# Nanobody substitutions against a salmonid immunoglobulin domain

The site posed a problem of mixed chemistry: exposed leucines and a tyrosine lay among lysines and glutamates, so a binder had to cover nonpolar surface while accommodating charges of both signs. The target was an immunoglobulin subtype domain-containing protein from Salmonidae, and the binder was a nanobody. All structures and effects described here came from computational prediction and may not match real binding.

Target sequence: MEAVFGLVLVMLTGVSHATDMVTTCNATHNSSRCSVVLNGTLNLQLMTNASGCELLFKKNLIDGPTLIFSLKRNQVTFRGTSEKRSKFFINNGTLRLTNVERTDSGQYLAEIYDSNGLLLGTRRVQLDIEGK

Starting nanobody: QVQLQESGGGLVQAGGSLRLTCALSERISRVDRLGWFRQPPGKEREFVASLHIILDRTHYTDSVKGRFTISRDNAENTLYLQMNSLKTEDTAVYYCAARGPFSSGDPNDFDYWGQGTQVTVSS

Predicted starting complex, target first:
Amino acid sequence: MEAVFGLVLVMLTGVSHATDMVTTCNATHNSSRCSVVLNGTLNLQLMTNASGCELLFKKNLIDGPTLIFSLKRNQVTFRGTSEKRSKFFINNGTLRLTNVERTDSGQYLAEIYDSNGLLLGTRRVQLDIEGK
Amino acid sequence: QVQLQESGGGLVQAGGSLRLTCALSERISRVDRLGWFRQPPGKEREFVASLHIILDRTHYTDSVKGRFTISRDNAENTLYLQMNSLKTEDTAVYYCAARGPFSSGDPNDFDYWGQGTQVTVSS
Repeated sequence: MEAVFGLVLVMLTGVSHATDMVTTCNATHNSSRCSVVLNGTLNLQLMTNASGCELLFKKNLIDGPTLIFSLKRNQVTFRGTSEKRSKFFINNGTLRLTNVERTDSGQYLAEIYDSNGLLLGTRRVQLDIEGK
Repeated sequence: QVQLQESGGGLVQAGGSLRLTCALSERISRVDRLGWFRQPPGKEREFVASLHIILDRTHYTDSVKGRFTISRDNAENTLYLQMNSLKTEDTAVYYCAARGPFSSGDPNDFDYWGQGTQVTVSS
């Protein structure tokens, strides 16, 4: 009785914990700071609608700024090690990053351009990873 | 901290060509933008050309389009300005400049500046 009850409780806790760890961060302002739990999911909104825009999203690394993804002519191109955990939703300008790792922490910069290549604005994001 | 040093200036006749060189103390991949500016005699410093490092995208002021070319050599850690069909109004002290990644403020502002090199175009 006790062992079977304990196993069921552990399974339910594990499943509930994994599926409930989603953080939505509004980064439509010039500068934002976001915290997300390790192994969780981040929904990072950079724009309300990215259709028709050019977007360059980069991370500040020791060897210089590194491209995470670009948007051009409604085509999203991912680069780097987080590619398989990332998706960008153009219609609400949101990056989803799943299974967040400690190496995802850091400073990010989005550069937003119109269709003629004119810089419309930037979004600076500090991402912090919480938890053990 | 990026140090920049220009070279290649001098005296040239109108219609002639010069190539300016700018040596960087850091790898080009560690900066966001590179640019050339100039200060004509008795005037304020003005924009000439810029290069976005990741996009490899260039911009030029209207008066130099088709005559000047900004380029770089990552292996030599060097920025260039090729100036063709020079005019007397191109006479100025030319400065190279760099913008660090994630610098605060206007993305069109540059953080690091060279000492300048004189270009004189004689008629």

Residues are numbered sequentially along each chain, not by an antibody scheme. All substitutions were in the nanobody, and each variant was built on and compared with the current lead, initially the starting design.

## CDR2 and CDR3 on the target's strands

I54T with S103N ranked worse. In CDR2, I54 had rested on target L56, K58 and P65, while the backbone of S103 in CDR3 hydrogen-bonded to target R124. Threonine offers less nonpolar surface, a possible cost, but the variant could not be placed reliably.

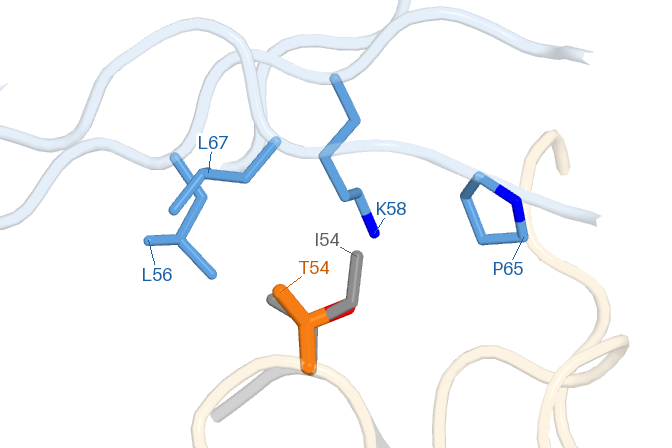
I54T near target L56, K58, P65 and L67, with the old side chain gray, the new one orange and target residues blue. The close-ups each come from a single predicted structure, whose polar contacts are dashed; the text follows the consensus of the predictions, so the two can differ.

S29A with L55Y was predicted to weaken binding greatly. S29 in CDR1 had only grazed the target, whereas nanobody L55 lay against target L56 and Y113. No dependable pose emerged; tyrosine may have been too bulky there.

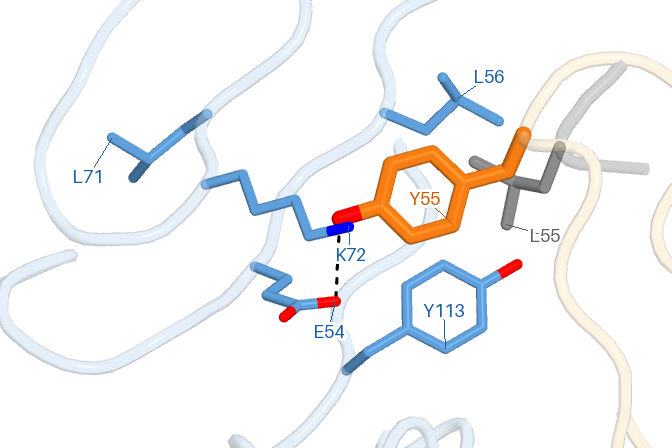
L55Y near target E54, L56, K72 and Y113.

P101L with F102W ranked better and became the current lead. Proline had touched only target P65; leucine also reached K58 and T66, and its backbone hydrogen-bonded to K58. Tryptophan kept phenylalanine's contacts with target K59, N60, Q107, Y108 and L109 and added K58 and P65, although the backbone bond to R124 disappeared. Broader packing plausibly outweighed this and other polar losses, including salt bridges from nanobody R27 to target D63 and from R33 to target E111.

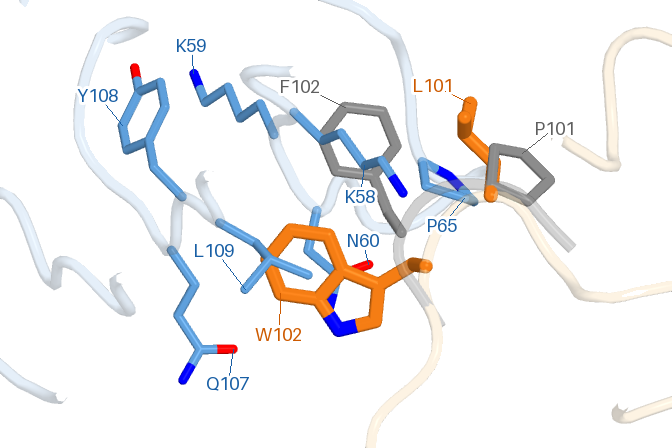
F102W and P101L near target K58, N60, P65 and Y108, with the old binder overlaid on the new pose.

Predicted affinity was far lower with L101Y and W102Q, and the binding mode became uncertain. Both replaced residues had packed around target K58 and P65. Glutamine probably could not substitute for the broad indole ring, though tyrosine may also have fitted poorly.

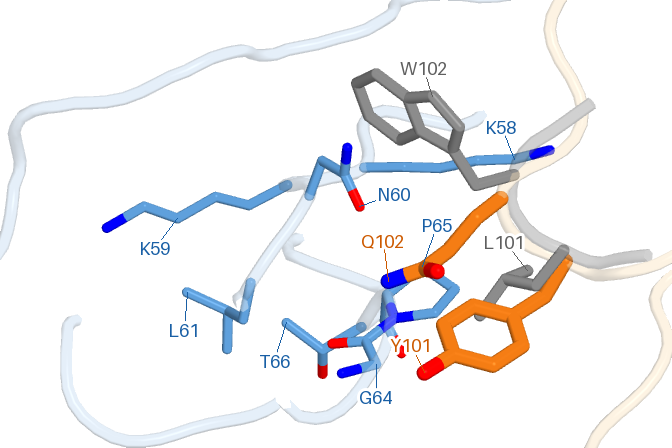
W102Q and L101Y near target K58, N60 and P65, with the variant overlaid on the earlier pose.

L55V with R57W left the ranking essentially unchanged and was not retained. The pose shifted, with valine keeping target L56 and exchanging E54 and Y113 for L67. Tryptophan gave up arginine's salt bridge to target E54 and backbone bond to S115, but lay along E54, L56 and S70 to K72. New packing may have offset the lost polar bonds.

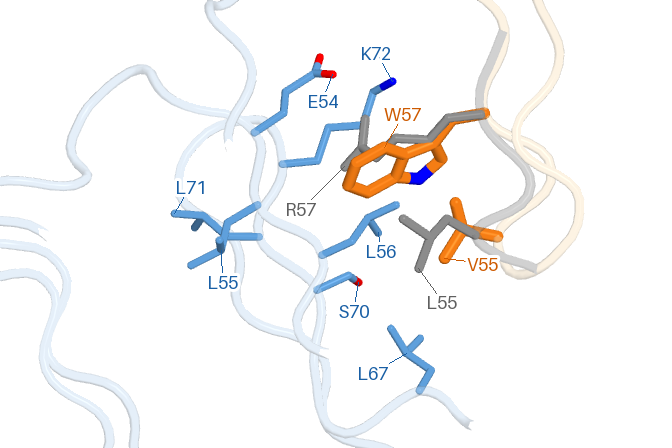
R57W and L55V near target E54, L56, L67 and K72, with the old binder overlaid on the new pose.

## CDR3 positions 101 to 106 and the CDR2 tip

G105P with D106E was predicted to strengthen binding, and both were carried forward. Glycine had made no persistent contact, whereas proline packed against target E111, L119 and T122 and may also have stiffened the loop. Neither acid at 106 engaged the target steadily, making proline the likelier contributor.

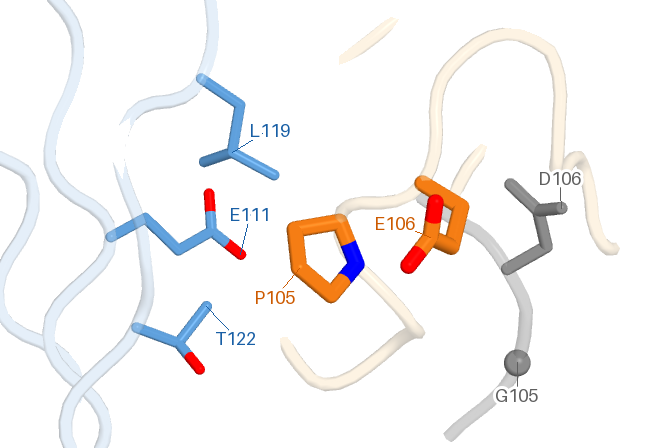
G105P and D106E near target E111, L119 and T122, with the old binder overlaid on the new pose.

L55K with P105N ranked far worse and yielded no trustworthy pose. Placing a charge against target L56 and Y113 could have been costly, as could losing the proline ring beside target L119.

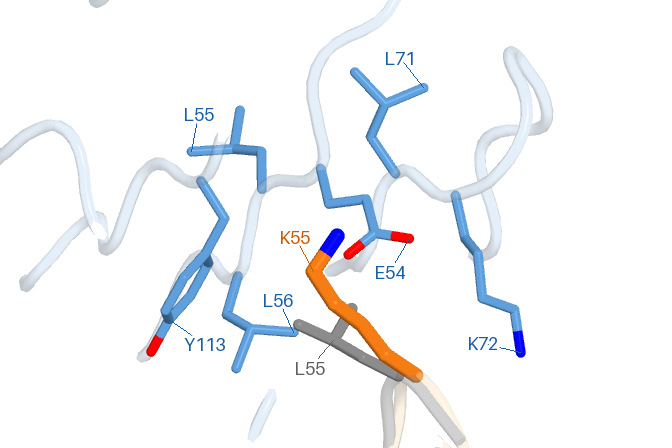
L55K near target E54, L56, K72 and Y113, with the variant overlaid on the earlier pose.

With I54L and L101D, predicted affinity fell sharply. In the current lead, I54 touched target L56 and L67 and bonded through its backbone to K72; leucine contacted L56 and K58 instead. Aspartate lost all steady contact at 101, suggesting that nonpolar packing suited this spot despite the nearby positive charge of target K58.

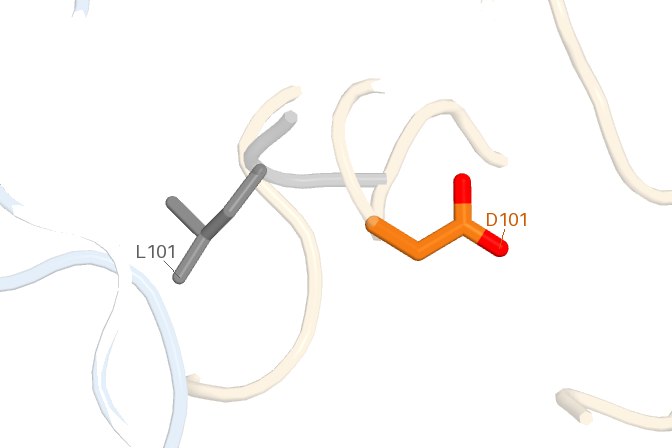
L101D with the old binder overlaid on the new pose and no target residue close enough to draw.

The pair I54R and L101K was predicted to weaken binding severely. The complex could not be modelled with confidence. Both substitutions put positive charge where aliphatic side chains had packed, and lysine may additionally have been repelled by target K58.

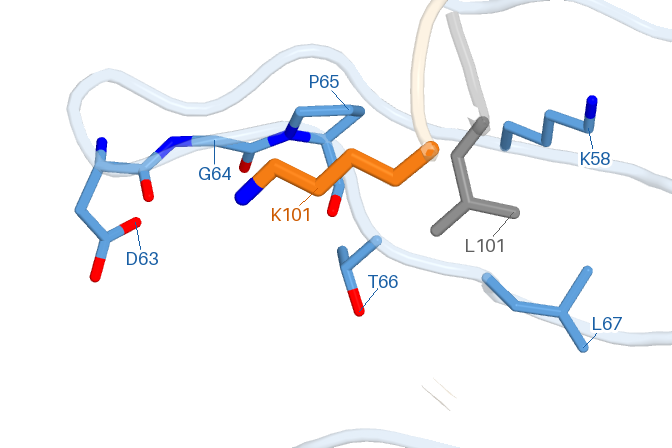
L101K near target K58, P65, T66 and L67, with the variant overlaid on the earlier pose.

## CDR2 beside target E54 and K72

Together, I28T, D56E and S103G ranked better, and all entered the current lead. Nanobody D56 had scarcely reached target K72, whereas the longer glutamate formed a salt bridge with it. Position 28 remained without steady contact, and 103 still only brushed target E111. The bridge was the visible gain, but this variant could not establish it as the cause.

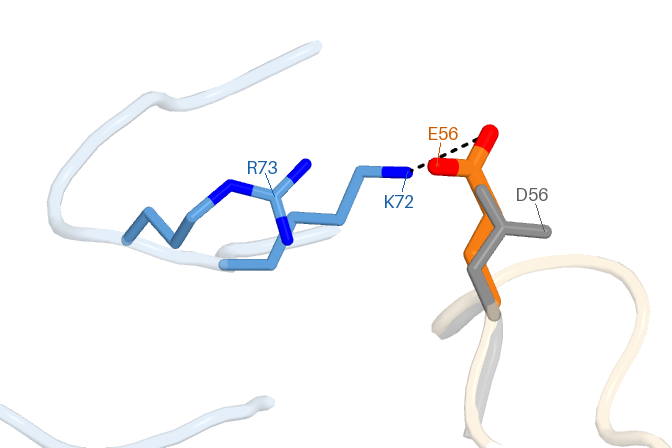
D56E near target K72 and R73.

Combining L55Y with R57N gave a much lower predicted affinity and no reliable placement. Asparagine could not reproduce arginine's salt bridge to target E54 and was probably too short for the S115 and N116 backbone. Tyrosine at 55 again accompanied a large loss, although never as a lone substitution.

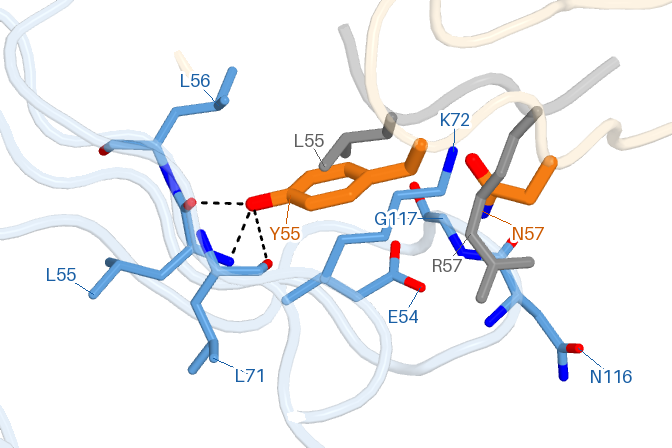
L55Y and R57N near target E54, L56, N116 and G117.

R57K with S104N ranked about level with the current lead, which was kept. Lysine preserved the salt bridge to target E54 and the bond to the S115 backbone, but lost the N116 hydrogen bond and approached the like charge of R73. Position 104 made no lasting contact either way.

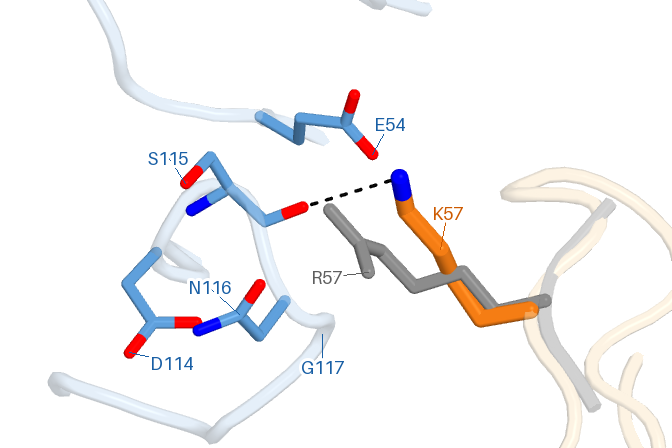
R57K near target E54, S115, N116 and G117.

L55M with R99S was predicted to weaken binding. Methionine kept target E54 and L56 but traded Y113 for target L55 and K72. In CDR3, serine abolished the salt bridge from R99 to target E111, while also removing a positive charge near target K58. Either lost contact could explain the decline.

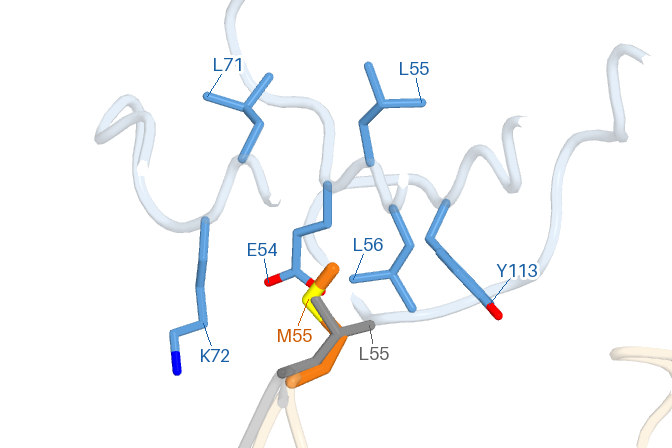
L55M near target E54, L56, K72 and Y113.

## CDR1 and its partner loops

Predicted affinity held steady with S29D and R57K, and neither was adopted. Position 29 had no stable contact before or after, and lysine again paired with target E54. Elsewhere, nanobody L55 gained target K72 while P105 lost E111.

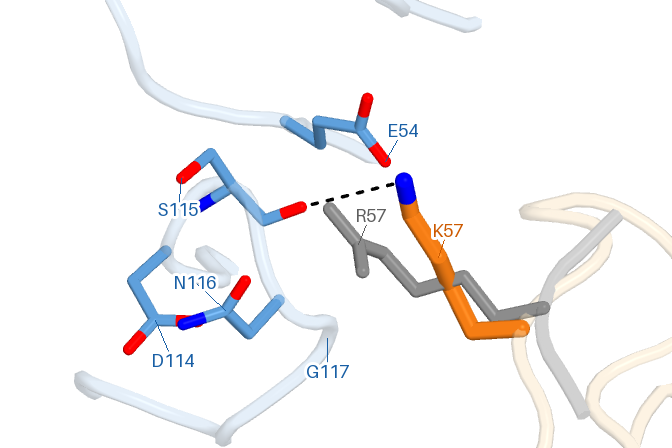
R57K near target E54, D114, S115 and N116.

A variant carrying R33Y, W102L and G103S ranked far worse, with no well-defined pose. R33 and G103 had only skimmed target Y113 and E111, respectively. The likeliest cause was therefore leucine's inability to span the surface that tryptophan had covered, from target P65 to Y108.

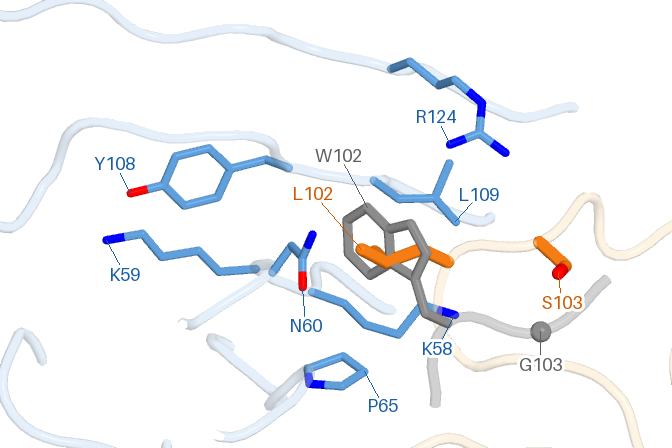
W102L and G103S near target K58, N60, P65 and Y108.

S29D, R57K and P107L together had no clear effect on predicted binding, so the current lead stood. Lysine retained the bridge to target E54, and neither 29 nor 107 touched the target consistently, which probably explains the tolerance.

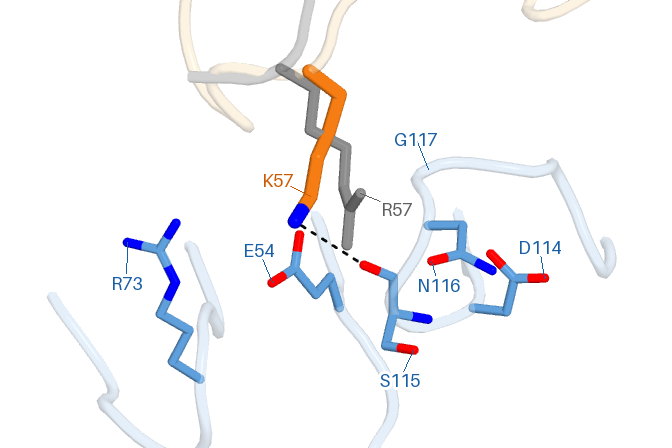
R57K near target E54, R73, S115 and N116.

R30N with D109A also ranked about the same and was set aside. Arginine's faint contact with target D63 gave way to an equally faint one between asparagine and target P65. Nanobody position 109 had no steady partner in either form.

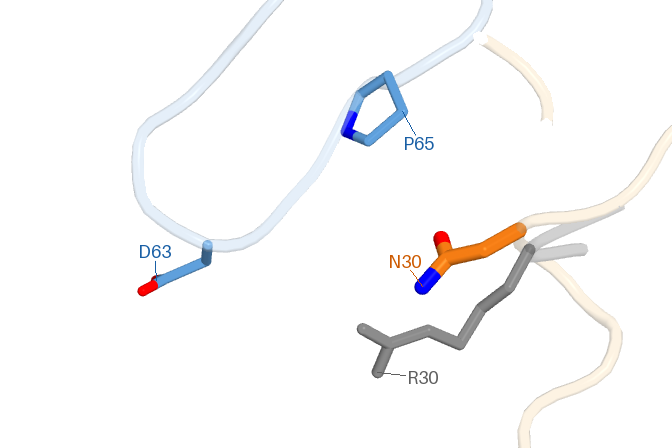
R30N near target D63 and P65.

## The charged pair in CDR2

E56D with R57K left predicted affinity much as it was and was not kept. Aspartate now formed the salt bridge to target K72, lysine maintained the one to E54, and nanobody H59 gained contact with target G117. In this setting, charge appeared to matter more than side-chain length, which cautions against crediting the earlier gain to D56E alone.

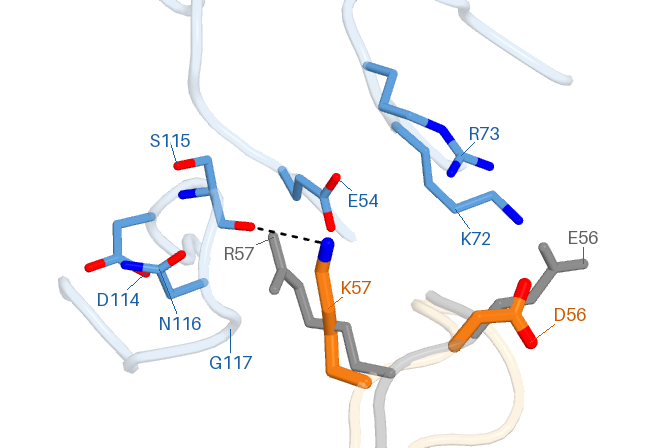
R57K and E56D near target E54, K72, S115 and N116.

## What the predictions favor at this site

The best design carried I28T, D56E, P101L, F102W, S103G, G105P and D106E. It ranked far better than the start, and its interface was predicted with confidence.

Final nanobody: QVQLQESGGGLVQAGGSLRLTCALSERTSRVDRLGWFRQPPGKEREFVASLHIILERTHYTDSVKGRFTISRDNAENTLYLQMNSLKTEDTAVYYCAARGLWGSPEPNDFDYWGQGTQVTVSS

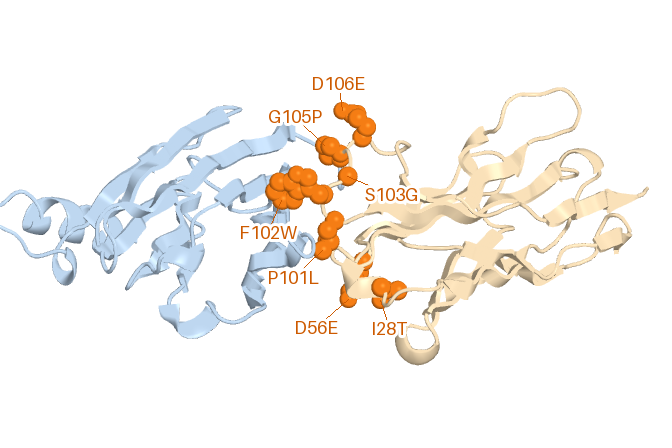
The final complex, with the target pale blue, the binder pale orange and side chains that differ from the start as orange spheres.

Because substitutions were always combined, preferences at single positions remain inferences. The predictions favored nonpolar packing from two loops. CDR3 supplied leucine at 101 against target P65 and T66, a large aromatic at 102 across K58 to N60 and Q107 to L109, and proline at 105 beside L119 and T122. CDR2 supplied aliphatic side chains at 54 and 55 over target L56, L67 and Y113.

Complementary charges surrounded this core: D32 paired with target K58, R99 with E111, an acid at 56 with K72, and arginine or lysine at 57 with E54. Tryptophan at 57 was also tolerated, alongside V55 in a shifted pose. Nanobody positions 29, 30, 104, 107 and 109 accepted the substitutions tried. The predictions argued against charge at 54, 55 or 101, tyrosine at 55 or 101, and glutamine or leucine in place of the ring at 102.